# Reading a nanobody interface with a DUF7344 protein

The target is a DUF7344 domain-containing protein from Halobacteriales, possibly just one domain of it, and the binder is a nanobody. Every structure and binding effect described here is predicted, and none has been measured.

Target sequence: MSQDQNRGSVSPPNVSEKDVLPIDSESESLDAILRALSDHRRRCICHYLAQSDEAMTVDELAELLAASMTAKTRAVLTSAEIEKTRAELLQMHLPKLTEVGIVAHDADEGVVRLADSPGVEECLRAATSVDLQ

Starting nanobody: QVQLQESGGGLVQPGGSLRLSCAASGRTISNDEVSWFRQAPGKEREFVAVAETRLLPPFYADSVQGRFTVSRDDAKNTVYLQMNSLKPEDTAVYYCAIYLGYSSGEKFGYWGQGTQVTVSS

Modelled complex:
């Protein structure tokens, strides 16, 4: 007596491959990227990094993010506002962005840069286009 | 050597306008964050405005918002402060400076010598 517990997949209808989005490791990676970018603070961080041709220090990123979140300029930010933002950057945002491969954080040099990945670049370009409307 | 030179100050009646210039030599300021400050007699120097950069929009102190506009002309290596609807409390020496926060302890440097603005009826 046999049980057919894995009747296997029935071949999908004869549809074009262009009509069906794959479900594989690349689609799961996109899910992670989009989840990381669902926070506007992390999108601001990526925007600053994209505008720079070079890596940025964590200190400079913290200053820029604090200015953005408080609607202030760096000239009037308090040390407490910068320190709070720096802590959030190091403890929450950079780890999440690094984990999914959006940024690379060199803790020894204290610098951050965008990953050189076409998938990340496309997602950031789209998000920036919507955010700047 | 790097020098910032303010100009365009003068005496003006309340409600009048002036345009200040901050011209740089010895350094191309197109990628710099250039800020305007002012200091009235007996008071501490206070922030007035900062020109936009690629990373940050322009920003204004509450006391001048809507009356002052900052702009830049990178071809002339100059930043401007257009001051409209001037009030007696805008009377001060106006300075420009470059943000140096990247270098640690000194937030601003290359201060100009200042230009006097006097608003009096």
């Amino acid at each position: 007596m046999s049980q057919d517990q894995n009747r296997g997949s029935v071949s999908p209808p004869n549809v074009s491959e262009k009509d069906v989005l794959p479900i594989d490791s690349e689609s799961e990676s996109l899910d992670a990227i989009l989840r990381a970018l669902s926070d506007h603070r992390r999108r601001c961080i990526c925007h600053y990094l994209a505008q720079s041709d070079e890596a940025m220090t964590v200190d400079e990123l913290a200053e820029l993010l604090a200015a953005s979140m408080t609607a202030k300029t760096r000239a009037v930010l308090t040390s407490a506002e910068i320190e709070k933002t720096r802590a959030e950057l190091l403890q929450m945002h950079l780890p999440k962005l690094t984990e999914v491969g959006i940024v690379a954080h060199d803790a020894d040099e204290g610098v951050v840069r965008l990953a050189d990945s076409p998938g990340v670049e496309e997602c950031l370009r789209a998000a920036t286009s919507v955010d700047l409307q | 050597q790097v020098q910032l030179q303010e100009s365009g100050g003068g005496l003006v009646q309340p409600g009048g306008s002036l345009r200040l210039s901050c011209a740089a030599s010895g350094r191309t300021i197109s990628n710099d964050e250039v800020s305007w400050f002012r200091q009235a007699p007996g008071k501490e120097r206070e922030f007035v405005a900062v020109a936009e950069t690629r990373l940050l929009p322009p920003f204004y102190a509450d006391s001048v918002q809507g009356r002052f506009t900052v702009s830049r002309d990178d071809a002339k290596n100059t930043v401007y402060l257009q001051m409209n609807s001037l009030k007696p409390e805008d009377t001060a020496v106006y300075y420009c400076a470059i943000y140096l926060g990247y270098s640690s302890g000194e937030k601003f440097g290359y201060w100009g010598q200042g230009t006097q603005v006097t608003v009096s009826s």

Residues are numbered sequentially along each chain, without an antibody numbering scheme.

The starting design meets a largely helical surface. Its CDR2 residues Leu55 and Leu56 together cover target Tyr48, Gln51, Leu64, Ala67 and Arg74. Binder Phe47, Val50, Phe59 and Phe108 lie along the target stretch from Ala71 to Val76. Binder Glu33 forms a salt bridge with target Arg74, while in CDR3, Tyr99 hydrogen-bonds to target Glu63 and Lys107 to the Arg74 backbone.

Each step alters the working design, meaning the best so far, and is compared with it.

## Step 1: F59Y

Problem: Is F59Y, in CDR2, predicted to disrupt association with the target?

Solution: No, predicted association is promoted, and Tyr59 enters the working design. The ring, now bearing a hydroxyl, stays against target Lys72 and Thr73 but leaves Ala71. Elsewhere, binder Tyr102 gains contact with target Glu83. No hydrogen bond appears for the new hydroxyl, so the local contacts do not explain the gain.

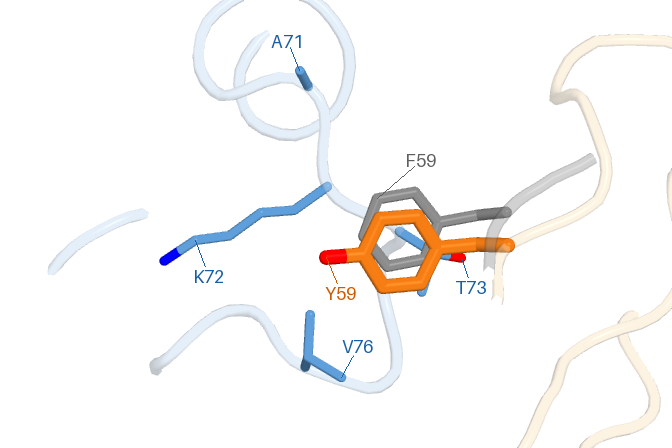
F59Y beside target Ala71, Lys72, Thr73 and Val76, with the old side chain gray, the new one orange and target residues blue. Throughout, dashed lines are the polar contacts of just the one model drawn; only those that persist from model to model count as bonds in the text.

## Step 2: R54K

Problem: True or false: relative to the working design, R54K in CDR2 is expected to favor binding.

Solution: False; predicted binding is about the same, so Arg54 stays. Arginine hydrogen-bonds to the backbone of target Gln51, whereas lysine finds no lasting partner, and binder Leu56 picks up target Ala67. The bond to Gln51 seems dispensable.

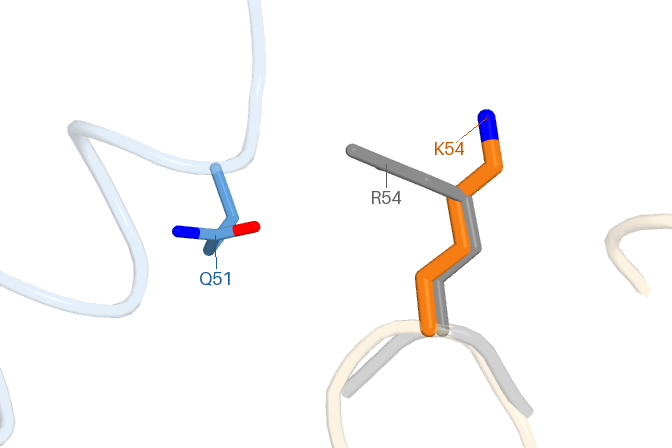
R54K near target Gln51.

## Step 3: L55R

Problem: With L55R, in CDR2, is predicted binding tightened or loosened?

Solution: Loosened, by the look of it, and Leu55 is retained. Leucine nestles against target Tyr48, Gln51 and Leu64, but the arginine variant has no reliable modelled placement. A charged group probably suits this largely nonpolar patch poorly.

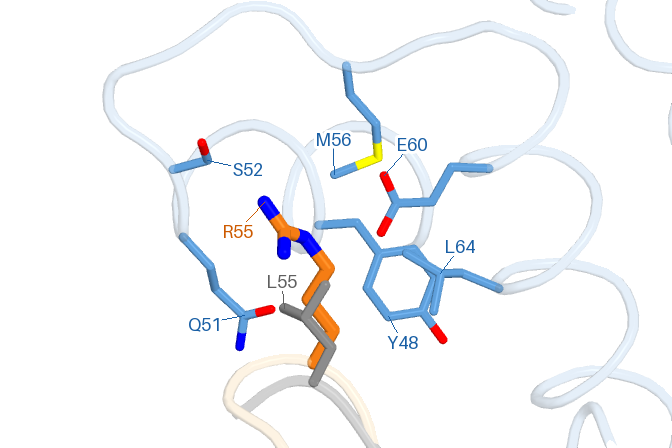
L55R among target Tyr48, Gln51 and Leu64.

## Step 4: Y102R

Problem: Does Y102R, in CDR3, disrupt the modelled association?

Solution: No, predicted association is essentially unaffected, and Tyr102 remains. Tyrosine hydrogen-bonds to target Asp59, Glu83 and Arg86, touches Glu63 and Ile82, and bonds to Glu63 through its backbone. Arginine still touches Glu63 and Ile82 but bonds instead to the backbone of target Arg74 and Leu77. Binder Lys107 loses its own bond to Leu77, while Leu56 gains target Ala67. The new contacts may roughly offset the lost ones.

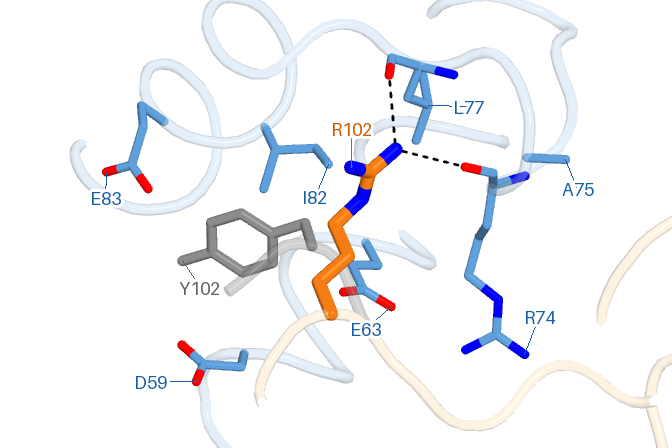
Y102R with target Asp59, Glu63, Arg74, Leu77, Ile82 and Glu83.

## Step 5: R54K/S103K

Problem: True or false: R54K/S103K, spanning CDR2 and CDR3, is predicted to favor binding.

Solution: True, and both replacements are carried forward. Binder Ser103 only grazes target Asp59, whereas Lys103 lies against it and forms a salt bridge, despite the nearby positive charge of target Arg86. Binder Lys54 now touches target Gln51 and preserves the bond to its backbone. Since R54K alone makes little difference, the new salt bridge is the likelier source of the gain.

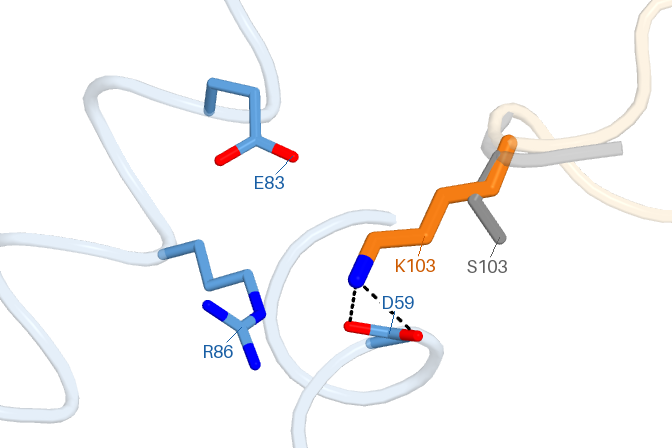
S103K with target Asp59, Glu83 and Arg86.

## Step 6: Y99F

Problem: Does Y99F, in CDR3, tighten or loosen predicted binding?

Solution: It appears to loosen it greatly, so Tyr99 is kept. Tyrosine rests against target Glu63 and Arg74 and hydrogen-bonds to Glu63. With phenylalanine, the complex cannot be modelled with confidence. Only the hydroxyl is removed, which suggests that its bond to Glu63 anchors the interface.

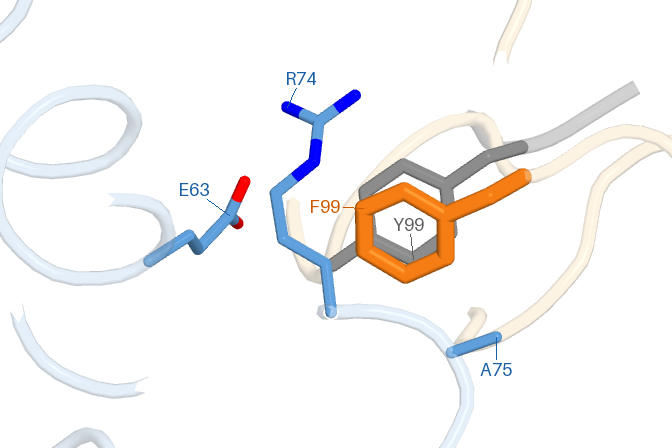
Y99F beside target Glu63, Arg74 and Ala75.

## Step 7: Y59W/Y102W

Problem: Is Y59W/Y102W, in CDR2 and CDR3, expected to disrupt association?

Solution: Yes, predicted association is severely disrupted, and both tyrosines stay. Binder Trp59 holds target Lys72 and Thr73 but loses Val76, which Tyr59 reaches in the working design. Binder Trp102 gives up target Asp59, Ser79 and the hydrogen bond to Glu83, while gaining Arg86 and a side-chain bond to Glu63. The larger rings may fit poorly, but neither replacement can be blamed individually.

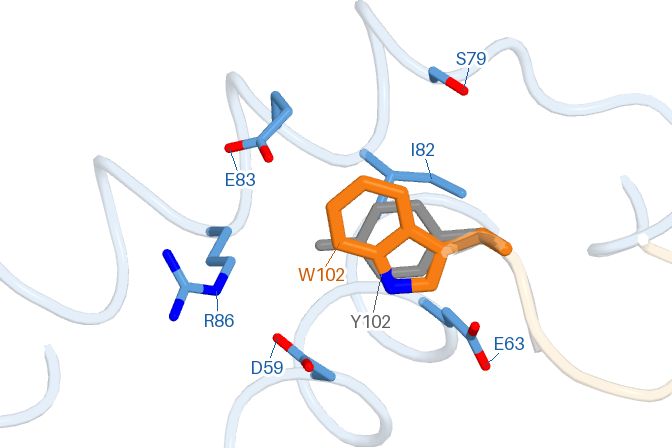
Y102W among target Asp59, Glu63, Ser79, Ile82, Glu83 and Arg86.

## Step 8: S35M/Y99D

Problem: True or false: S35M/Y99D, in CDR1 and CDR3, should favor binding in the model.

Solution: False; it strongly disfavors predicted binding, and neither replacement is adopted. Binder Ser35 just brushes target Ala75, and Tyr99 engages Glu63 and Arg74, but the variant has no dependable binding arrangement. Aspartate removes the ring and would bring negative charge near Glu63. That is a plausible cause, though the effect of Met35 cannot be separated from it.

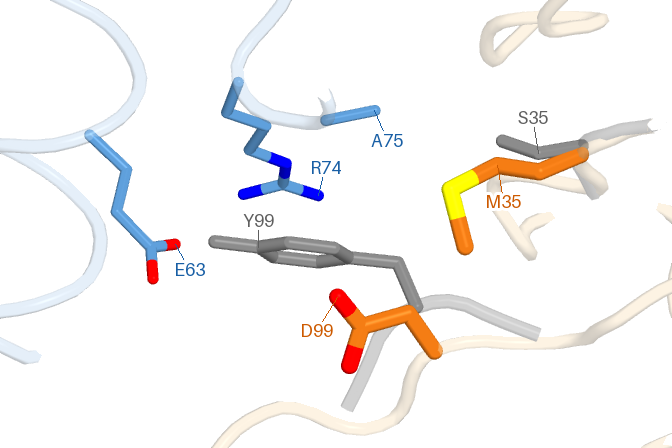
S35M/Y99D laid onto the earlier design's pose, near target Glu63, Arg74 and Ala75.

## Step 9: Y102N

Problem: With Y102N, in CDR3, is modelled binding tightened or loosened?

Solution: Loosened, it seems, so Tyr102 stays. Asparagine keeps contact with target Glu63 and Ile82 but loses Asp59, Ser79, Glu83 and tyrosine's hydrogen bonds. Binder Lys107 also loses a bond to the target Ala75 backbone, although Leu56 gains Ala67 and Lys103 is no longer close to Arg86. Unlike arginine, asparagine is probably too short to find substitute partners.

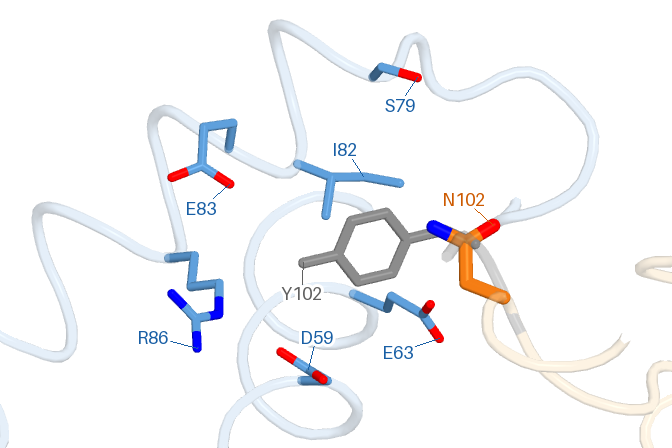
Y102N with target Asp59, Glu63, Ser79, Ile82 and Glu83.

## Step 10: Y59N

Problem: Does Y59N, in CDR2, disrupt the predicted association?

Solution: Yes, association is disrupted in the model, and Tyr59 is retained. Tyrosine spans target Lys72, Thr73 and Val76, while asparagine reaches only Thr73. Binder Lys107 gains a bond to the target Arg74 backbone, but this apparently cannot make up for the surface the ring covers.

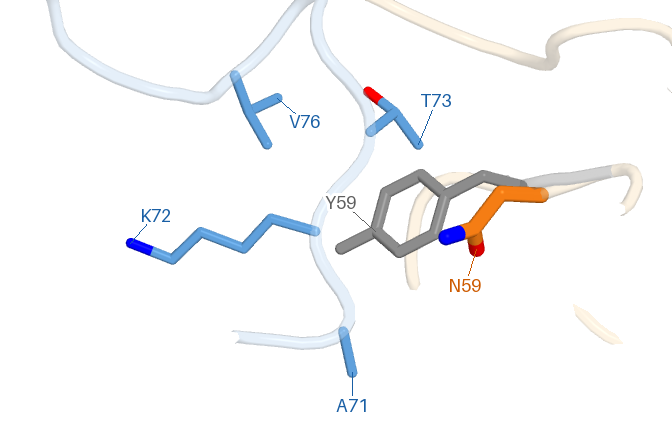
Y59N beside target Lys72, Thr73 and Val76.

## Step 11: Y59L

Problem: True or false: Y59L, in CDR2, is expected to favor binding over the working design.

Solution: False; predicted binding is far poorer, and Tyr59 again stays. Tyrosine's contacts with target Lys72, Thr73 and Val76 give way to an uncertain placement of the binder. Nonpolar character alone seems insufficient, and a flat ring may matter. Why leucine fares worse than asparagine is unclear.

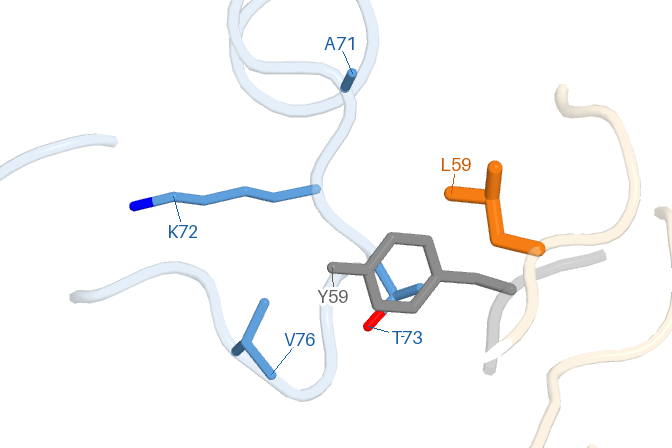
Y59L near target Lys72, Thr73 and Val76.

## Step 12: K107R

Problem: Does K107R, in CDR3, tighten or loosen computed binding?

Solution: It looks tightened in the prediction, and Arg107 joins the working design. Lysine hydrogen-bonds to the backbone of target Ala75 and Leu77. Arginine bonds to the backbone of Arg74 and Leu77 and also reaches Ser79. Its broad guanidinium group offers hydrogen-bond donors in several directions, which probably suits this run of acceptors.

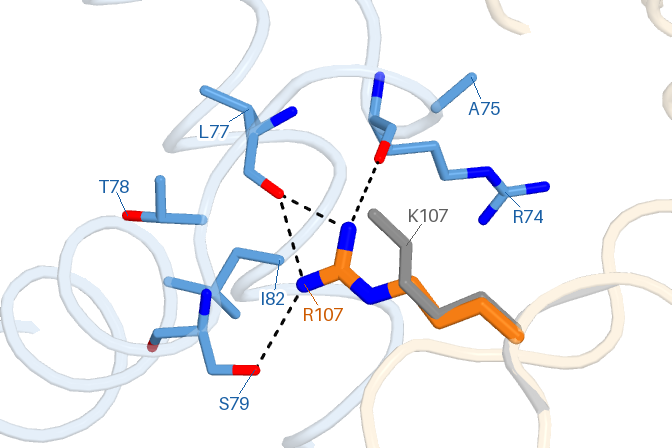
K107R with target Arg74, Ala75, Leu77 and Ser79.

## Step 13: Y99S

Problem: Is Y99S, in CDR3, predicted to disrupt association?

Solution: Yes, the predicted disruption is large, and Tyr99 remains. Tyrosine bonds to target Glu63 and leans on Arg74 and Ala75, whereas the serine variant settles into no trustworthy pose. Serine has a hydroxyl but little reach. Taken with Y99F, this suggests that the site needs a hydroxyl held out on a ring.

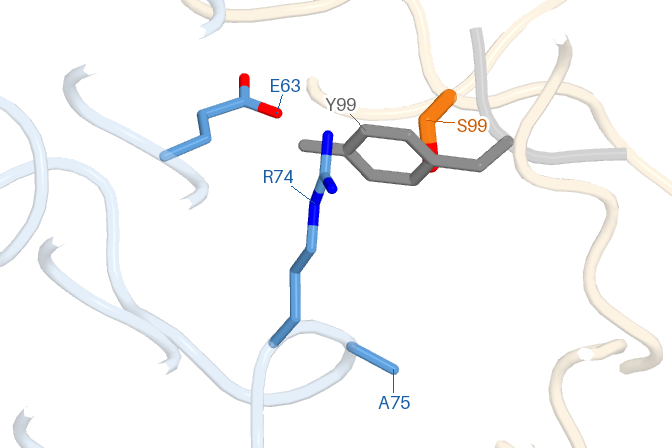
Y99S beside target Glu63, Arg74 and Ala75.

## Step 14: L55Y

Problem: True or false: L55Y, in CDR2, is predicted to favor binding.

Solution: True, and Tyr55 is carried forward. It keeps leucine's contacts with target Tyr48, Gln51 and Leu64 and extends to Met56, while binder Leu56 gains target Ala67. A large, uncharged ring probably covers this patch more fully.

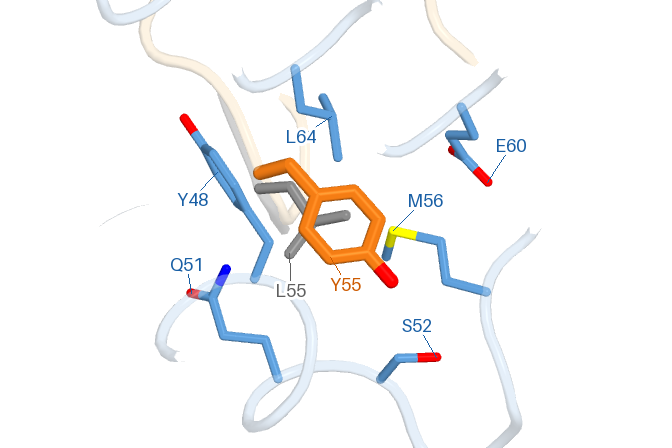
L55Y among target Tyr48, Gln51, Met56 and Leu64.

## Step 15: Y55T

Problem: With Y55T, in CDR2, is predicted binding tightened or loosened?

Solution: Greatly loosened, by the look of it, so Tyr55 is kept. Threonine touches target Tyr48 and Leu64 but misses Gln51 and Met56. Binder Tyr59 also loses target Val76, and Tyr99 loses Ala75. The small side chain seems to underfill the patch and may unsettle the wider interface.

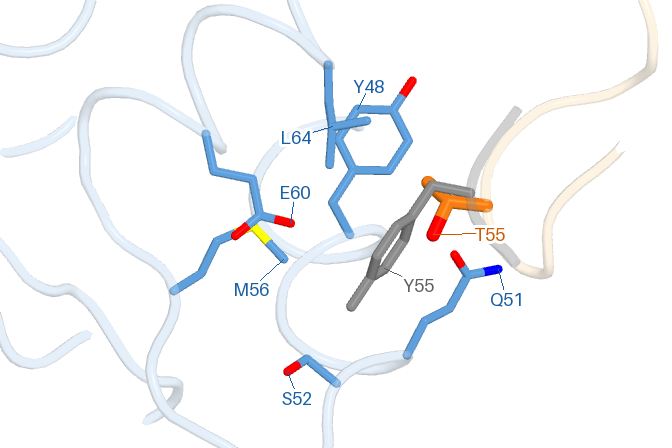
Y55T with target Tyr48, Gln51, Met56 and Leu64.

## The resulting design

The best design carries R54K/L55Y/F59Y/S103K/K107R. Its predicted binding is far better than that of the starting nanobody, and its interface is modelled with confidence.

Final nanobody: QVQLQESGGGLVQPGGSLRLSCAASGRTISNDEVSWFRQAPGKEREFVAVAETKYLPPYYADSVQGRFTVSRDDAKNTVYLQMNSLKPEDTAVYYCAIYLGYKSGERFGYWGQGTQVTVSS

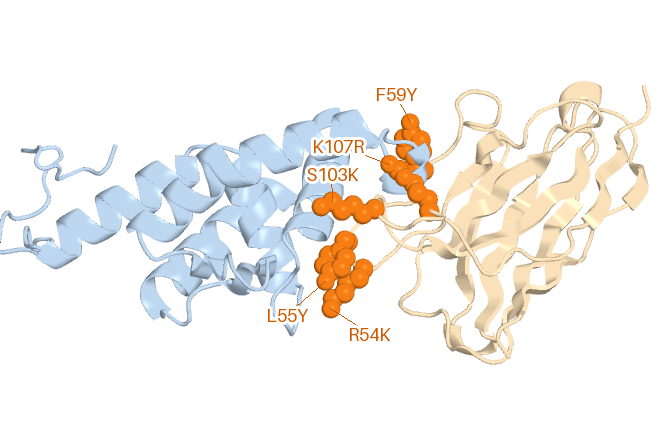
The whole final complex, with the target pale blue, the binder pale orange and side chains that differ from the start as orange spheres.

## What this target wants from a binder

The predictions favor tyrosine at three sensitive binder positions. Tyr99 presents a hydroxyl to target Glu63, Tyr55 covers the patch formed by Tyr48, Gln51, Met56 and Leu64, and Tyr59 lies across Lys72, Thr73 and Val76. Position 102 appears to need a long side chain capable of hydrogen bonding, with tyrosine and arginine comparable where tested.

They also favor arginine at 107, facing the target backbone and Ser79, and probably lysine at 103, paired with target Asp59. Position 54 accepts either arginine or lysine. Binder Glu33, Phe47, Val50, Leu56 and Phe108 contact the target in both the starting and final designs, but their importance is untested.

The predictions argue against losing either the ring or the hydroxyl at 99, arginine or threonine at 55, leucine or asparagine at 59, asparagine at 102, and paired tryptophans at 59 and 102.